# Mutating a minibinder against a Streptomyces DUF4440 protein

## The starting design

The starting design was a 65-residue minibinder that laid a four-stranded sheet against its target, a DUF4440 domain-containing protein from Streptomyces. All structures and all effects on binding were computed, and none was measured.

Target sequence: MSQESEDVNAAIAGELRLMDPAVRASRSLAGALLDPEFVEVGASGRRWTYEEMLSALPGLDGGGADRPRHEPSDMAGEVLGPGLVHLTYETVLDGARARRSSLWRRRAGETAWRMYYHQATPVPAGAGSPDRTPPAPDGPA

Starting binder sequence: MKRGSVRAFDIGDYVVYIYRSDEEVYLFIFKKGDVDPKVIKLPAEEVKSINFSRVLSLVKRALRQ

Folding the sequences together gives this model.
């Protein structure tokens, strides 16, 4: 497997891990997956920092332990430079579709990949639909 | 890397994500509550159907390594 494929796979693995409710509920596990300089612009348009996201993540999934596991679609990754991977994908969470972009970073001298940036863009409901579809929640999918 | 689909399976203490792109399948196997997954690359022809029985078989093989 090429180094570029390994780097993309490491970023994809990290993205998928942040979708795990047990990881999102653990400050230590989620904190290991976010870069200290992490920033997100959520589907609401709100900007979140590292500390804000770690504090909010447990509540962003709601309280239901039986919520469906998220299955992203159309997922792709590309190495943009040393230690930098760009992921794009789509989600439908509780009927709310969003197109998502993440930057994953491995700092020089380190082995861990961490999410440096995430942005979610809501996809509007189709023509003629009521506007009853709630927006996707903020935070990584 | 080309665009691909993801399926997720819960198998005991593990969550397995299957990422299928054009000619390749990747298994991302992680223990619940752990951040270090095992990643296995397979040719797509070896995984022609994705159901629970097939996924369980692949996971058992991968964990013996």
């Amino acid at each position: 497997m090429s180094q570029e494929s390994e780097d993309v796979n490491a970023a994809i693995a990290g993205e998928l891990r942040l979708m795990d409710p047990a990881v999102r509920a653990s400050r230590s596990l989620a904190g290991a997956l976010l870069d200290p300089e992490f920033v997100e612009v959520g589907a609401s348009g709100r900007r979140w920092t590292y500390e804000e996201m770690l504090s909010a993540l447990p509540g962003l999934d709601g309280g239901g332990a039986d919520r469906p596991r998220h299955e992203p679609s159309d997922m792709a990754g590309e190495v943009l430079g040393p230690g930098l991977v760009h992921l794009t994908y789509e989600t439908v969470l509780d009927g709310a579709r969003a197109r998502r972009s993440s930057l994953w970073r491995r700092r020089a001298g380190e082995t861990a990949w961490r999410m440096y940036y995430h942005q979610a863009t809501p996809v509007p409901a189709g023509a003629g639909s009521p506007d009853r579809t709630p927006p996707a929640p903020d935070g990584p999918a | 890397m080309k665009r691909g689909s993801v399926r997720a399976f819960d198998i005991g203490d593990y969550v397995v994500y299957i990422y299928r792109s054009d000619e390749e399948v990747y298994l991302f196997i992680f223990k619940k509550g752990d951040v270090d997954p095992k990643v296995i690359k397979l040719p797509a022809e070896e995984v022609k159907s994705i159901n629970f029985s097939r996924v369980l078989s692949l996971v058992k093989r991968a964990l013996r390594q």

On the binder's first strand, Gly4 paired its backbone with target Asp74 and Met75, and Asp10 formed a salt bridge with target Arg69. Binder Tyr17, Tyr19, Tyr26, Phe28 and Phe30, on the second and third strands, covered a target helix from Asn9 to Arg17.

## The sheet near target Arg17 and Arg69

The first variant changed binder Lys31 to Pro, at a third-strand position with no lasting target contact. Predicted binding was stronger, and this became the current lead. The Pro31 backbone hydrogen-bonded to target Arg17, while binder Val35 lost its own bond to that residue. Binder Lys32 also no longer sat near target Arg69, so reduced repulsion around these arginines may have helped.

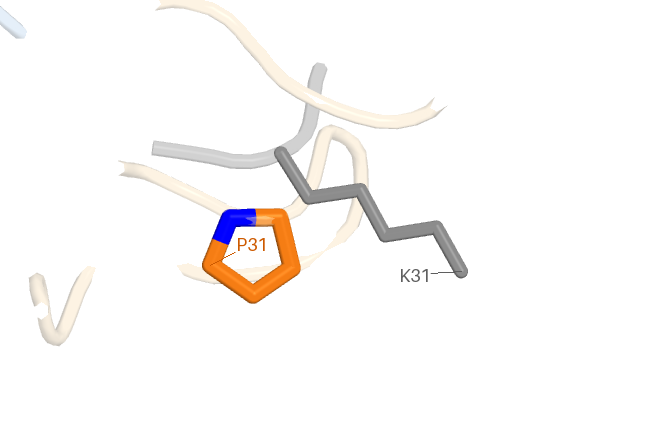
Binder Lys31 to Pro, with the old side chain gray and the new one orange; target residues, blue in close-ups, are too distant to appear here. In every panel, a dashed line is a polar contact in that particular model; the discussion ignores those that don't recur across predictions.

Binder Phe30, which rested against target Ala13 and Arg17, was changed to Leu. The variant scored below the current lead. Leu30 touched target Leu16 instead, and binder Tyr17 lost its hydrogen bond to the Leu16 backbone. The smaller, branched side chain probably covered the helix less well than the flat ring.

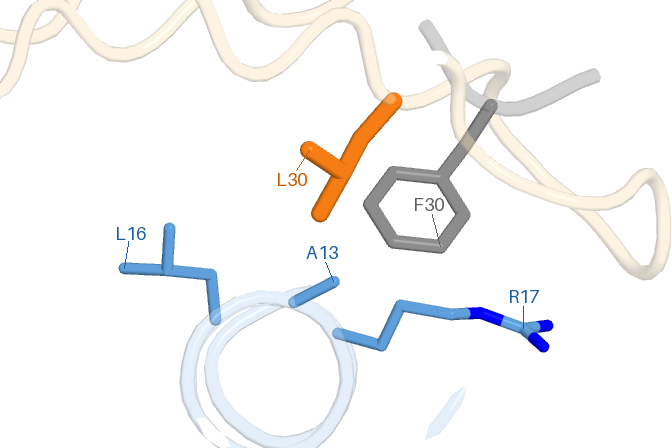
Binder Phe30 to Leu, with target Ala13, Leu16 and Arg17.

Binder Asp10 to Ser replaced the acid paired with target Arg69. The calculation strongly disfavored it. Ser10 kept no regular contact with the target, which suggested that a short, neutral hydroxyl could not stand in for the salt bridge.

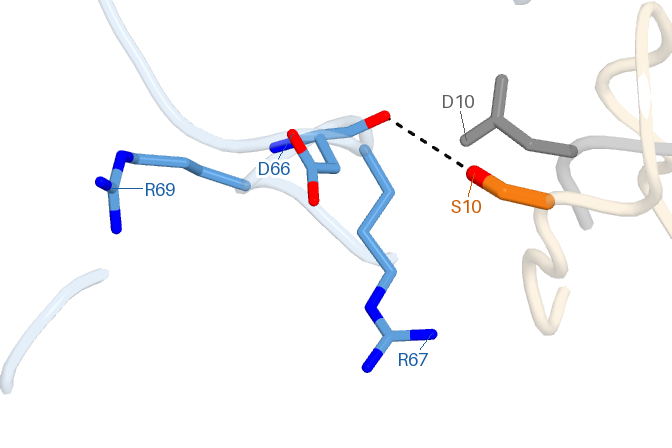
Binder Asp10 to Ser, with target Asp66, Arg67 and Arg69.

Binder Pro31, whose backbone bonded to target Arg17, was next changed to Val. Predicted binding was essentially unchanged, and Pro stayed. Val31 lacked that bond, so the earlier gain may have owed more to removing lysine than to anything particular about proline.

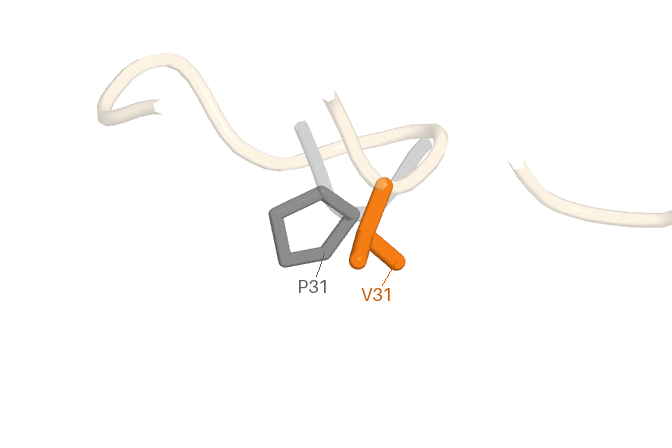
Binder Pro31 to Val, with no target residue near enough to show.

## The edges of the sheet

Binder Gly4 to Leu added a side chain where the backbone paired with target Asp74 and Met75. The variant was a much poorer predicted binder. The pairing survived, but binder Tyr19 lost both its packing and its hydrogen bond with target Met75. Glycine probably left the room that Tyr19 needed.

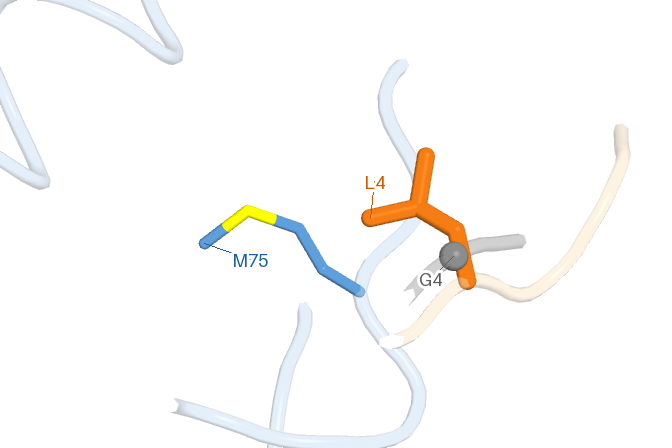
Binder Gly4 to Leu, with target Met75.

On the fourth strand, binder Val39 had no persistent target contact and was changed to Ile. The calculation favored this variant, which became the current lead. Ile39 reached target Asn9, although binder Tyr19 lost contact with target Ile12, as did binder Val35 with target Leu33. The extra carbon plausibly closed a small gap against the helix.

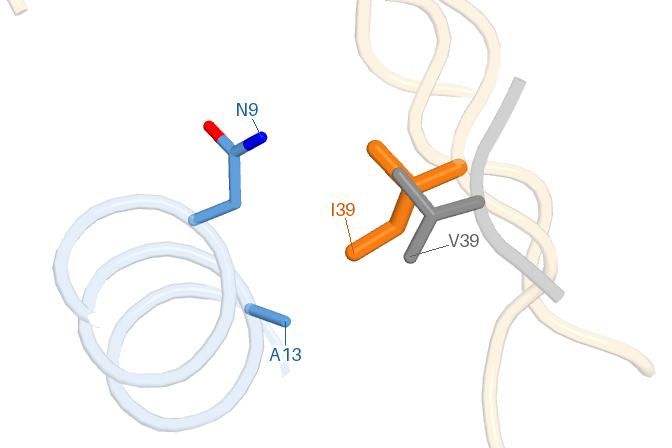
Binder Val39 to Ile, with target Asn9 and Ala13.

Binder Asp10 to Glu lengthened the acid that lay against target Arg69 and paired with its charge. Predicted binding was weaker. Glu10 kept the salt bridge but not the packing, suggesting that the shorter acid fitted better. Farther away, binder Met1 lost contacts with target Val8, Ile12 and Gly77, so the cause may not have been purely local.

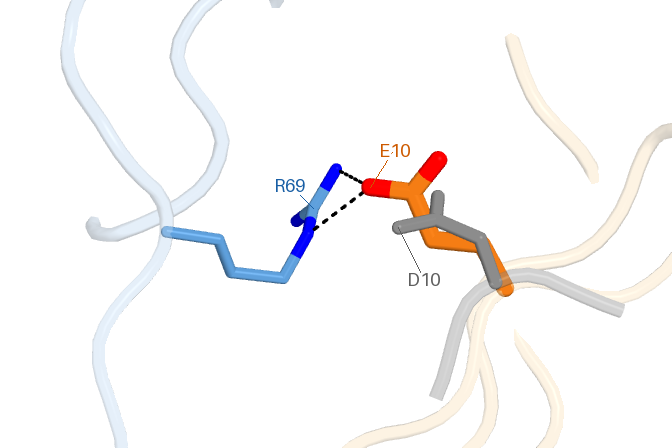
Binder Asp10 to Glu, with target Arg69.

## The N-terminal loop and the face against the target helix

One variant combined binder Lys2 to Leu with Phe30 to Ile. Lys2 had only grazed target Met75 and Ala76, whereas Phe30 lay across target Ala13, Leu16 and Arg17 in the current lead. The pair scored far below that lead. Leu2 brushed only Ala76, Ile30 no longer reached Ala13, and binder Met1 lost its contacts with target Val8, Ile12 and Gly77. This variant alone could not apportion the loss between the mutations.

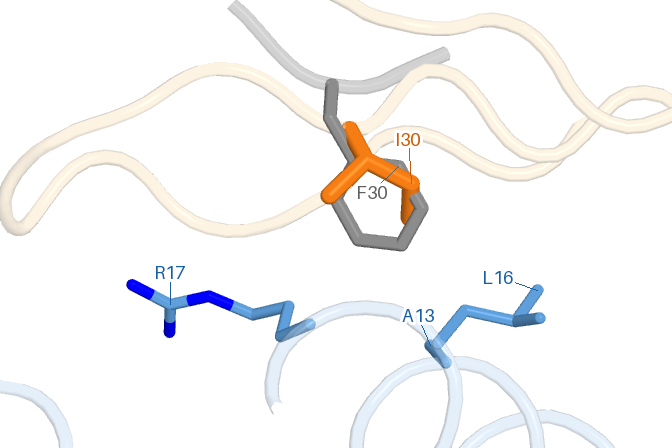
Binder Phe30 to Ile, with target Ala13, Leu16 and Arg17.

Binder Lys2 to Leu was then made alone, again replacing a residue in glancing contact with target Met75 and Ala76. The calculation disfavored it. Leu2 skimmed those residues and target Gly77, and the same binder Met1 contacts disappeared, perhaps because the N-terminus had shifted. The larger penalty for the pair suggested that Ile30 had carried a cost of its own, as Leu30 had.

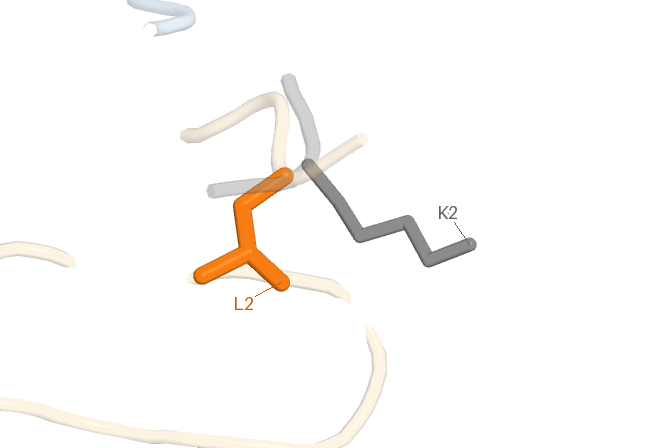
Binder Lys2 to Leu, with no target residue close enough to appear.

Binder Tyr26 to Phe removed the hydroxyl from a ring resting on target Met1 and Asn9. The variant scored about level with the current lead, and Tyr was retained. Phe26 had the same partners, so the hydroxyl appeared dispensable in this background.

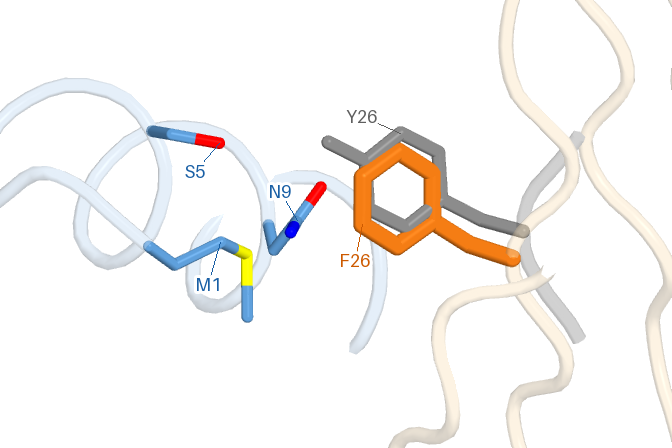
Binder Tyr26 to Phe, with target Met1, Ser5 and Asn9.

Binder Phe28, which sat against target Asn9, Ile12, Ala13 and Leu16, was changed to Met. This was a better predicted binder and became the current lead. Met28 kept those partners except Leu16, which binder Val6 now touched. Binder Tyr17 reached target Arg17 and binder Tyr19 regained target Ile12, while losses included the salt bridge from binder Arg3 to target Asp74. Flexible methionine may have let its neighbors settle more closely on the helix.

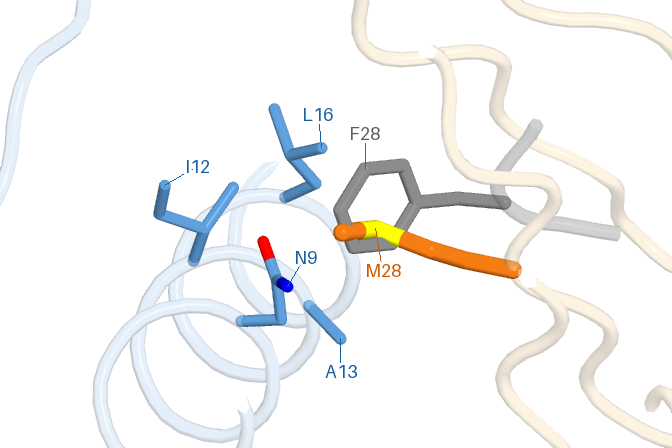
Binder Phe28 to Met, with target Asn9, Ile12, Ala13 and Leu16.

## The binder's helix and adjoining loop

Binder Ile50 to Leu altered a loop residue with no sustained target contact. Predicted binding stayed about the same, and the mutation was not kept. Leu50 did not engage the target either, consistent with a conservative swap outside the interface.

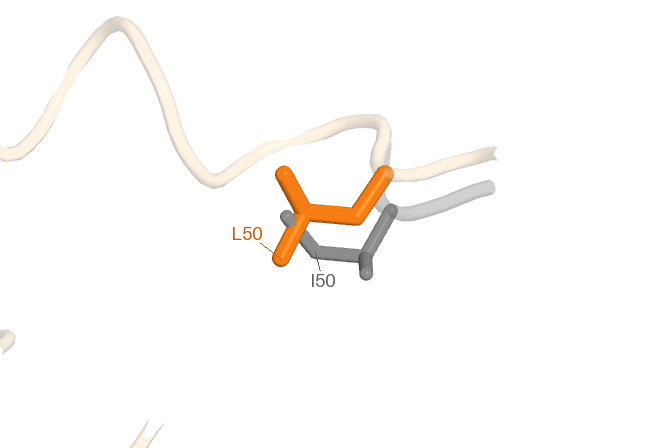
Binder Ile50 to Leu, with no target residue within drawing distance.

Binder Val47 to Ala trimmed a helix residue that likewise lacked a stable target partner. The calculation showed no clear preference, and Val stayed. Ala47 gained no contact. A salt bridge from binder Arg7 to target Glu71 disappeared, apparently at little cost.

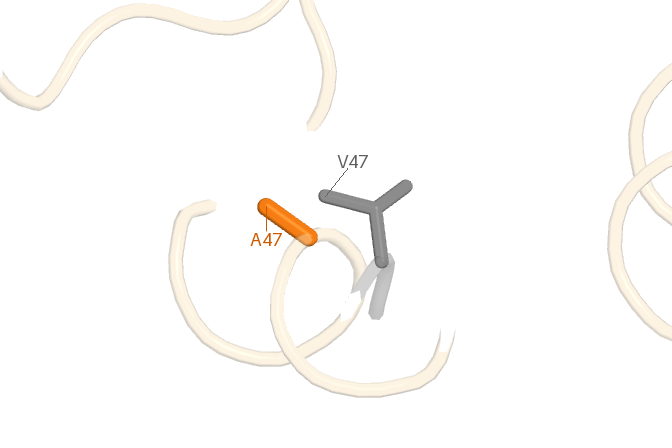
Binder Val47 to Ala, with no target residue nearby to show.

## Charged target residues along the first and second strands

Binder Ala8 to Tyr and Val15 to Asp were made together. Ala8 had touched target Arg69 and hydrogen-bonded through its backbone to target Glu71, while Val15 had only brushed target Arg17, Asp20 and Arg69. The variant scored above the current lead and replaced it. Tyr8 kept the alanine's contacts and added a hydrogen bond to Arg69. Asp15 lay against Arg17 and formed salt bridges with Arg17 and Arg69. These gains probably outweighed repulsion from nearby target Asp20 and the contacts lost by binder Arg7 and Tyr17, but neither mutation could be credited alone.

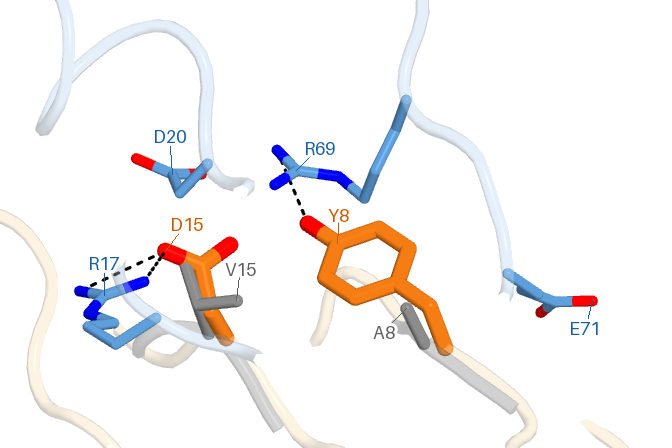
Binder Ala8 to Tyr and Val15 to Asp, with target Arg17, Asp20, Arg69 and Glu71.

Binder Arg3 to Tyr replaced a residue that lay on target Asp74 and Ala76 and hydrogen-bonded to target Thr88 and the Asp74 backbone. Predicted binding was comparable, and Arg remained. Tyr3 preserved the packing without the hydrogen bonds, and binder Val35 picked up target Val23. Either those bonds contributed little or packing made up for them.

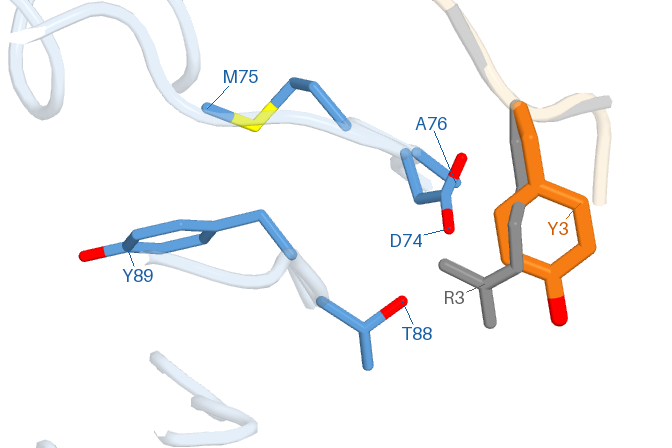
Binder Arg3 to Tyr, with target Asp74, Met75, Ala76, Thr88 and Tyr89.

Binder Asp15 to Ser removed the charge that sat near target Asp20 and bridged target Arg17 and Arg69. Predicted binding was far weaker, so Asp was kept. Ser15 hydrogen-bonded to Asp20, and binder Tyr17 gained hydrogen bonds to target Leu16 and Arg69. However, the salt bridges were gone, as was the hydrogen bond from binder Tyr8 to Arg69. Pairing with the arginines seemed to matter much more than avoiding the neighboring acid.

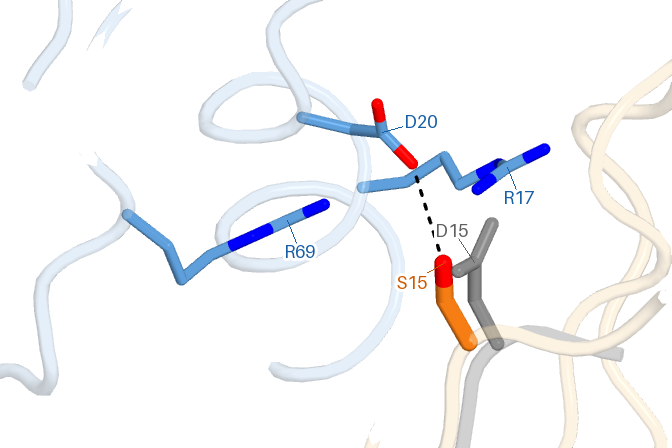
Binder Asp15 to Ser, with target Arg17, Asp20 and Arg69.

## The whole interface

The best design carried the binder mutations Ala8 to Tyr, Val15 to Asp, Phe28 to Met, Lys31 to Pro and Val39 to Ile. It was a far better predicted binder than the starting design, and its interface was modelled with confidence.

Final binder sequence: MKRGSVRYFDIGDYDVYIYRSDEEVYLMIFPKGDVDPKIIKLPAEEVKSINFSRVLSLVKRALRQ

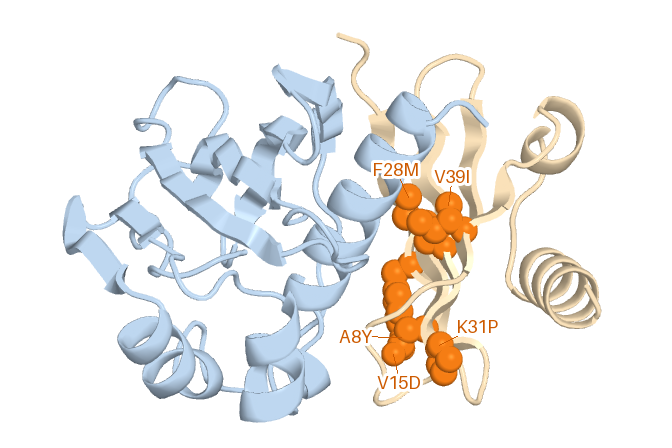
The final complex, with the target pale blue, the binder pale orange and side chains that differ from the start as orange spheres.

The predictions favored a binder that met target Arg17 and Arg69 with short acids: Asp at binder positions 10 and 15, the latter introduced together with Tyr8. Against the target helix, they favored closely fitted nonpolar side chains, namely the ring of binder Phe30, the flexible Met28 and the reach of Ile39. Where the binder paired with the backbone of target Asp74 and Met75, they favored Gly4, with binder Tyr19 packed alongside. Binder position 31 did better with Pro than with Lys, and Val served about as well as Pro.

By the same predictions, the binder changes to avoid were Ser in place of either acid, the longer Glu at position 10, bulk at position 4, a branched aliphatic residue at position 30, and Leu at position 2. The substitutions tried at binder positions 3, 26, 47 and 50 made little predicted difference.